Designing a minibinder against a phage tail terminator protein

A site made of exposed strands and loops poses an awkward chemical problem. Backbone groups and charged side chains that are well served by water need new partners when covered, while the nonpolar patches between them call for close packing. The target here, a phage tail terminator family protein from Brevibacillus, offered such a surface to an 88-residue minibinder. All structures and binding effects described were model predictions, not experimental findings.

Target sequence: MQPVTFLDVRTGVLKALAQAFPNIDRFGEEIKEGLTPPCFFVKILEPTHTQELGRRYTREIPVDVHYFDETNKGRITMAEQLTSLLETIQVNGNPIRGINVSWEIVEEVLHFFITYRMQVWKQKPSYPSMQTLDIEEALKNG

Starting binder sequence: MKKSPLPLDDLDSIDLDDLLEALEELSEEIKSKAVVDIETGRVIATQKEDGSIHLSIIAKDGKSEFFQFNDKEDYEEFLEEVKEEVEQ

The two are predicted to dock like this:
């Protein structure tokens, strides 16, 4: 089974945006022609998957929330609201905290950066078939 | 040794005795979702239909860690590691 996918994190961000800003359109796919401000676009940036100890890995999923607005005041106000809103999102019914918050405004677009970190375990290897009969016998009698 | 085998570096305000008690309670009671409040934070566990377990440990200072266990066996290995840390 695969750990929490990058799409699950993106979905969690989109759901938080939908709940807080139901009248602002939001997109989780590639930029579409004809965007009408105000709107959000949520991108997953390059994730990392770092082996820790044994079978445990730290996964970090960086997210870039684009916010399109007509005024700089609107962009700055939204950055403050996103800082509070995206501090914790719900992914598959569990809260995940965002870290490493930063933002910038480039060419009249707010780019809001936040990273979601989690601990995941690598699957255990399968046992060889030559030993499977002995193991099953031991478990039955054991 | 700069790092514990436990992935709790950001959760230094969580009381490990209380965490252990919460993890033991959750081990007995996880059906689909369970929440245990402790004096230093909150522990939330969800068991998925495929048997995997998602766990969030959230300290009162706002720091948290999220865990994905493949199954109850991996969850119980983590619980045993916490127990060993408490009993040192």
């Amino acid at each position: 089974m695969q750990p929490v996918t990058f799409l699950d994190v993106r979905t969690g961000v989109l759901k938080a945006l939908a709940q807080a800003f139901p009248n602002i359109d939001r997109f989780g796919e590639e930029i579409k022609e004809g965007l009408t401000p105000p709107c959000f676009f949520v991108k997953i940036l390059e994730p990392t998957h770092t082996q820790e100890l044994g079978r445990r890995y730290t996964r970090e999923i960086p997210v870039d929330v684009h916010y399109f607005d007509e005024t700089n005041k609107g962009r700055i106000t939204m950055a403050e609201q996103l800082t509070s809103l995206l501090e914790t999102i719900q992914v598959n019914g569990n809260p995940i905290r965002g870290i490493n918050v930063s933002w910038e405004i480039v060419e009249e677009v707010l780019h809001f950066f936040i990273t979601y970190r989690m601990q995941v375990w690598k699957q255990k290897p399968s046992y060889p078939s030559m030993q499977t009969l002995d193991i099953e016998e031991a478990l039955k009698n054991g | 040794m700069k790092k514990s085998p436990l992935p709790l570096d950001d959760l230094d305000s969580i009381d490990l005795d209380d965490l252990l008690e919460a993890l033991e309670e959750l081990s007995e009671e996880i059906k689909s979702k369970a929440v245990v409040d402790i004096e230093t934070g909150r522990v939330i566990a969800t068991q998925k239909e495929d048997g995997s377990i998602h766990l969030s440990i959230i300290a009162k200072d706002g720091k948290s860690e999220f865990f994905q266990f493949n199954d109850k066996e991996d969850y119980e290995e983590f619980l045993e590691e916490v127990k060993e840390e408490v009993e040192q």

In the starting model, the binder's fourth strand ran alongside the target's Gln119, joined to it by backbone hydrogen bonds from binder Phe66 and Gln68. Its other strands covered the target's Gly93 to Pro95, and its acidic residues paired with target Arg55, Arg117 and Lys124. Each trial changed the binder and was compared with the parent sequence, the best design up to that point.

Trial 1 combined Lys48 to Arg, Asp50 to Asn and Phe66 to His, and came out ahead in the prediction. On the second strand, Lys48 had only grazed target Asn92, whereas Arg48 formed a salt bridge with target Asp8. Loop position 50 stayed peripheral. On the fourth strand, His66 gave up the phenylalanine's contacts with target Val4 and Asn94, kept those with Ile96 and Met118, and added hydrogen bonds to the backbone of Pro95 and Arg97. This trial alone could not divide the credit, and all three substitutions were carried forward.

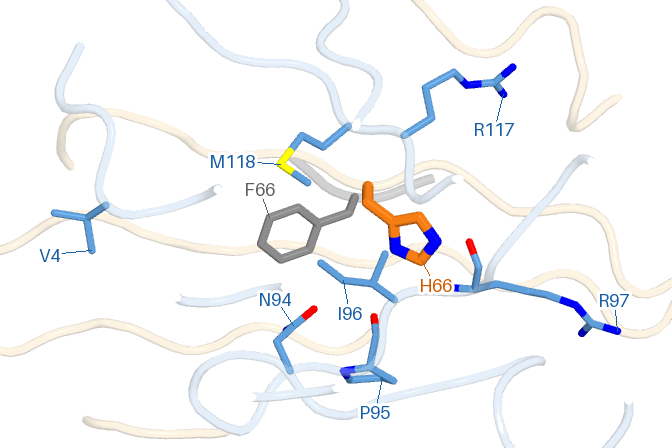
Binder Phe66 to His near target Pro95, Ile96, Arg97 and Met118, with the old side chain gray, the new one orange and target residues blue. Only one of the repeated predictions is pictured each time, with dashes for its possible hydrogen bonds; a bond that most other predictions lack is treated as absent in the text.

In trial 2, His66 to Tyr reduced predicted binding. Tyrosine still lay against target Ile96 and Met118 and also reached Asn94, but both hydrogen bonds to the Pro95 and Arg97 backbone disappeared. The larger ring apparently could not put its polar group where the histidine nitrogens had been.

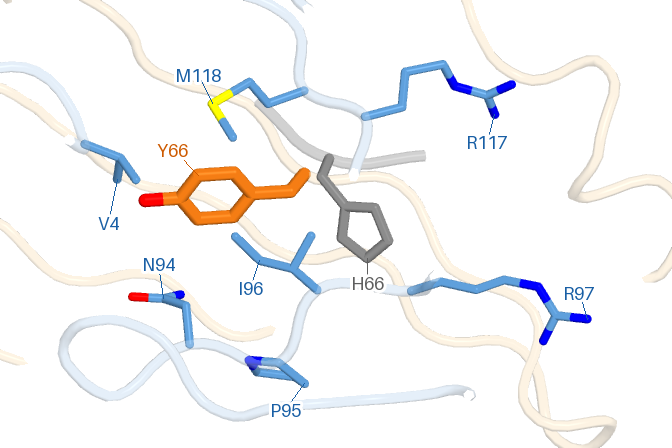
Binder His66 to Tyr near target Asn94, Pro95, Ile96, Arg97 and Met118.

Phe69 to Met, in trial 3, ranked lower. Both side chains on this fourth-strand position touched target Trp121, while several contacts elsewhere came and went. A flat, rigid ring may have suited the tryptophan better than a flexible chain did.

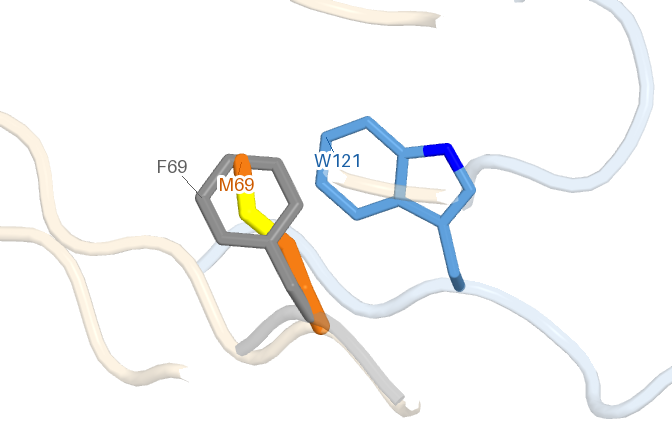
Binder Phe69 to Met beside target Trp121.

Trial 4 brought together Lys33 to Ile, Leu55 to Phe and Asn70 to His, and came out far behind in the prediction. In the parent sequence, Lys33 on the first strand had hydrogen-bonded to the backbone of target Gly93, and Leu55 on the third had just brushed Asn94. Loop residue Asn70 had bonded to the Trp121 backbone and rested against Gln123. The variant could not be placed reliably on the target, so its contacts were unknown and no single substitution could be blamed.

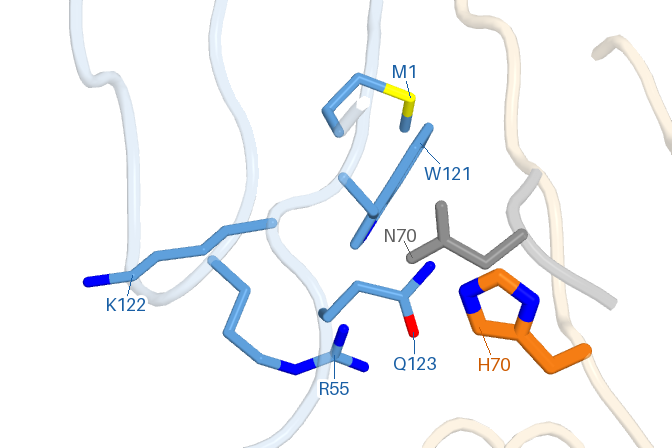
Binder Asn70 to His near target Trp121, Lys122 and Gln123, with the variant laid onto the earlier design's pose.

Trial 5 tested the reversion His66 to Phe, which underperformed in silico. Phenylalanine recovered its contacts with target Val4 and Asn94 but could not hydrogen-bond to Pro95 or Arg97. Because Arg48 and Asn50 remained, this comparison isolated a contribution from the histidine, probably through its polar contacts.

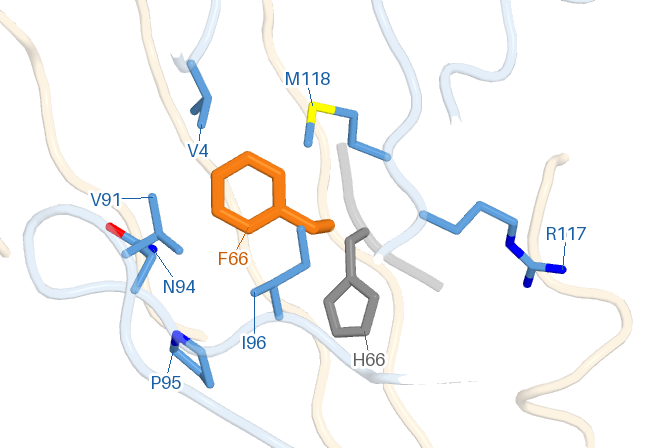
Binder His66 to Phe near target Val4, Asn94, Pro95, Ile96 and Met118.

Thr46 to Ile, in trial 6, was predicted to diminish binding. The threonine on the second strand had hydrogen-bonded to target Asn94, while isoleucine merely leaned against Gly93 and Asn94. Covering this polar loop without offering it a hydroxyl was likely a poor exchange.

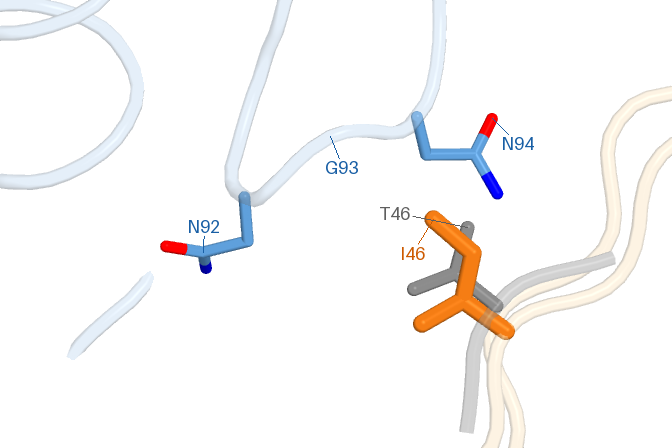
Binder Thr46 to Ile near target Asn92, Gly93 and Asn94.

With Ile44 to Tyr in trial 7, predicted binding improved. This second-strand position kept its contact with target Pro95, though it lost a backbone hydrogen bond to Asn94. Nearby, binder Thr46 gained a bond to the backbone of target Gly93. Aromatic rings often stack well on proline, which may explain the gain. Tyr44 joined the parent sequence.

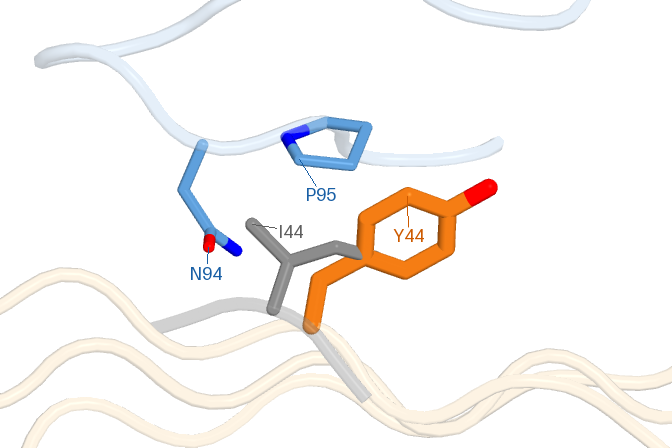
Binder Ile44 to Tyr beside target Asn94 and Pro95.

Trial 8 made three substitutions, His54 to Phe, Glu65 to Gln and Glu73 to Gln, and left predicted binding essentially unchanged. On the third strand, His54 had touched target Asn92 and Asn94; Phe54 touched Val4 and Asn94 and made a backbone hydrogen bond to the latter. The neutral glutamines, on the fourth strand and second helix, lost the salt bridges to target Arg117 and Lys124. Either those bridges mattered little or gains and losses cancelled. None of the three was kept.

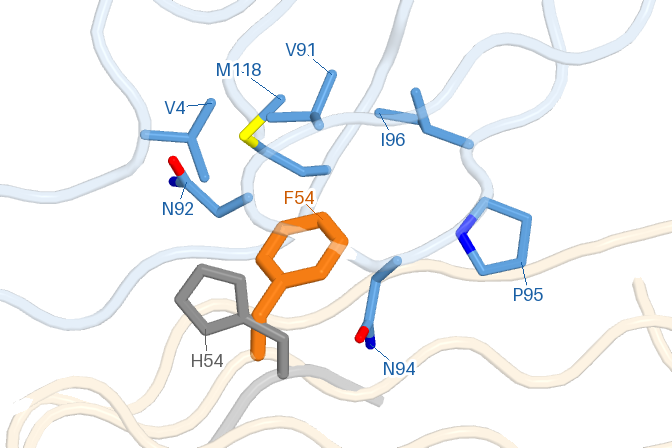
Binder His54 to Phe near target Val4, Asn92 and Asn94.

In trial 9, His66 to Leu ranked below the parent sequence. Leucine preserved the packing against target Ile96 and Met118 and the backbone pairing with Gln119, but lost the hydrogen bonds to Pro95 and Arg97. As with the aromatic replacements, nonpolar contact seemed unable to make up for them.

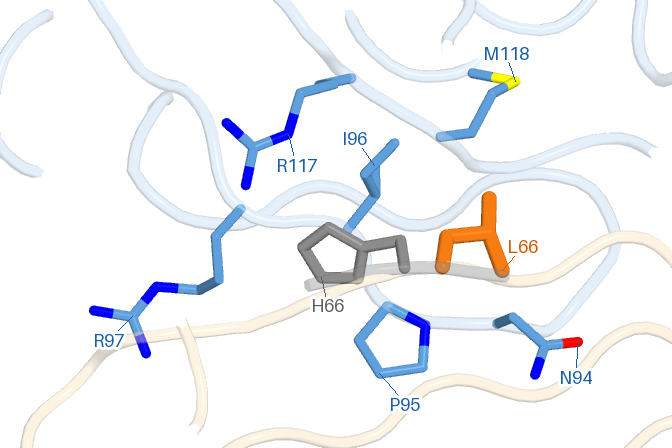
Binder His66 to Leu near target Pro95, Ile96, Arg97 and Met118.

Leu55 to Gln, in trial 10, sharply reduced predicted binding. Both residues made only glancing contact with target Asn94, so the local interface did not explain the drop. Farther away, binder Pro5 and Pro7 lost their contacts with target Arg56, and Pro5 also left Leu53. The leucine may have supported the binder's own hydrophobic core, where an amide would fit poorly.

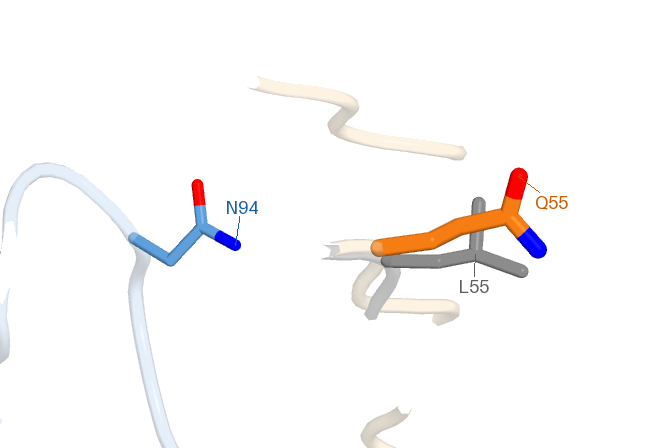
Binder Leu55 to Gln near target Asn94.

Trial 11, His54 to Ser, outperformed the parent sequence in silico by a wide margin. Serine kept the contact with target Asn94 and dropped the one with Asn92, while binder Ser52 settled against target Pro3. These small changes hardly accounted for so large a gain. Perhaps a short side chain relieved crowding that a histidine or phenylalanine ring imposed. Ser54 was carried forward.

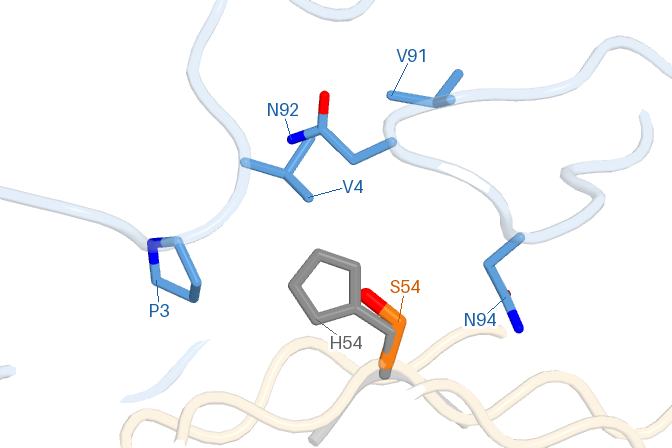
Binder His54 to Ser near target Pro3, Val4, Asn92 and Asn94.

In trial 12, Ile58 to Val ranked much lower. Ile58, on the third strand, had only skimmed target Arg97, and valine made no lasting contact. Yet binder Lys33 and Thr46 lost their hold on target Gly93, and Ser56 lost its hydrogen bond to Asn94. Removing one carbon may have shifted how the sheet met the target.

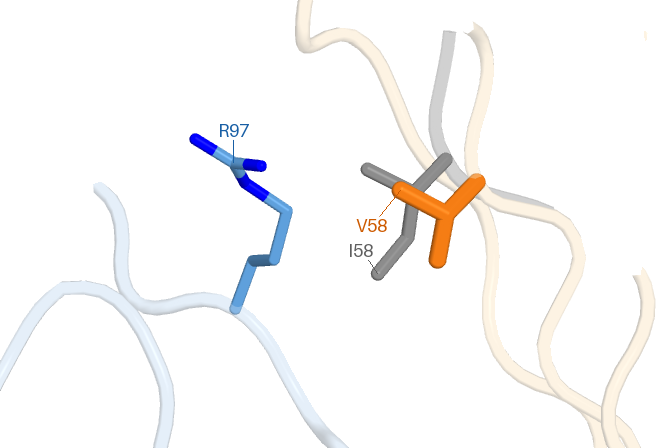
Binder Ile58 to Val near target Arg97.

Arg48 to Asn came out behind in the prediction in trial 13. In this parent sequence, the arginine lay against target Asn92 and hydrogen-bonded to its backbone. Asparagine scarcely reached that residue, and binder Thr46 also lost its bond to Gly93. The position appeared to need a long donor to span the gap.

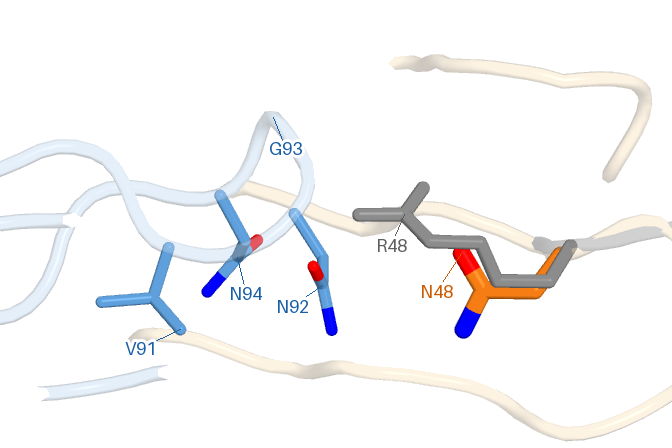
Binder Arg48 to Asn near target Asn92, Gly93 and Asn94.

Trial 14 combined Lys33 to Ser, His66 to Tyr and Gln68 to Leu, and predicted binding fell. Ser33 lost the lysine's contact with target Gly93. Tyr66 found a hydrogen bond to the backbone of target Val91, but again lacked those to Pro95 and Arg97. Leu68 touched target Pro3 in place of the glutamine's Val4, Met118 and Val120. Tyrosine had already ranked lower alone, so the effects of the other two remained unresolved.

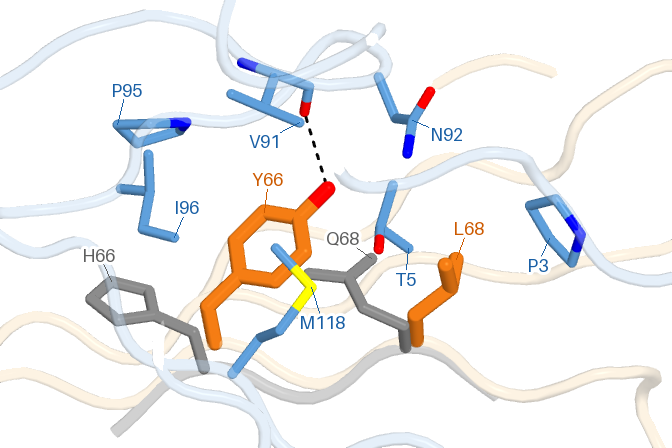
Binder His66 to Tyr and Gln68 to Leu near target Pro3, Val91, Pro95, Ile96 and Met118.

Phe67 to Ile, in trial 15, was predicted to diminish binding greatly. From the fourth strand, phenylalanine had covered both target Gln119 and Trp121, whereas isoleucine reached only Gln119. Losing the aromatic contact with the tryptophan was the likeliest cause, and a new backbone bond between it and binder Gln68 evidently did not compensate.

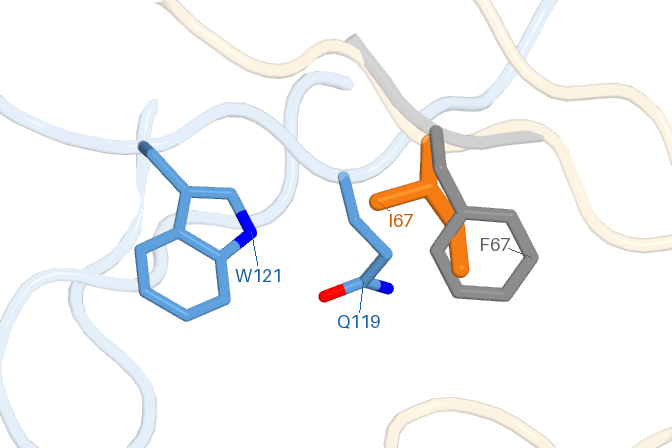
Binder Phe67 to Ile beside target Gln119 and Trp121.

In trial 16, Leu6 to Trp ranked about level with the parent sequence and was not kept. Leucine in this N-terminal loop had no persistent target contact, and tryptophan only grazed target Arg56. The added bulk presumably found little to lie against.

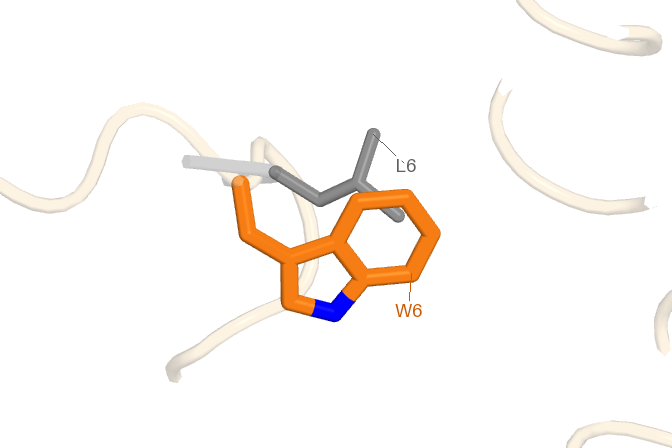
Binder Leu6 to Trp, with no target residue close enough to be drawn.

The best design overall came from trial 11 and ranked far above the start, with a confidently predicted interface. It carried Ile44 to Tyr, Lys48 to Arg, Asp50 to Asn, His54 to Ser and Phe66 to His.

Final binder sequence: MKKSPLPLDDLDSIDLDDLLEALEELSEEIKSKAVVDIETGRVYATQRENGSISLSIIAKDGKSEHFQFNDKEDYEEFLEEVKEEVEQ

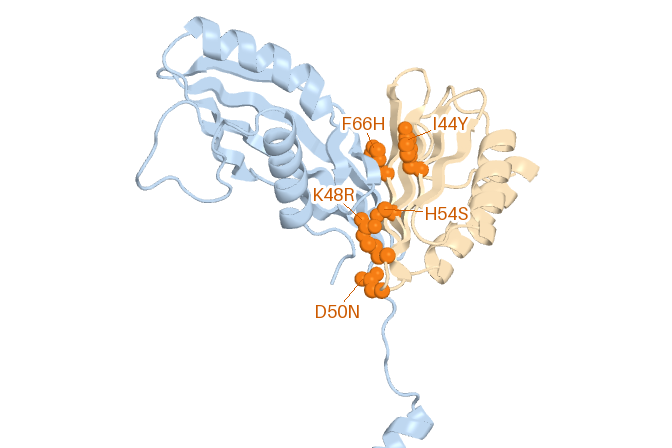
The whole final complex, with the target pale blue, the binder pale orange and side chains that differ from the start shown as orange spheres.

The predictions favored a binder whose fourth strand paired with target Gln119 and carried histidine at position 66, where it could both cover Ile96 and Met118 and hydrogen-bond to the Pro95 and Arg97 backbone. They favored phenylalanines at binder positions 67 and 69 against target Trp121, and tyrosine at 44 against Pro95. Along the target's Asn92 to Asn94 loop they favored polar side chains of the right length: threonine at binder position 46, a long arginine at 48 and a small serine at 54. Salt bridges to target Arg55, Arg117 and Lys124 remained in the final model, but their individual worth was never isolated.

The predictions disfavored replacing the hydrogen-bonding side chains at binder positions 46 and 66 with nonpolar ones, keeping a bulky ring at 54, or removing the rings beside target Trp121. They also favored leaving binder Leu55 and Ile58 alone, since changing either greatly reduced predicted binding although neither made much contact with the target.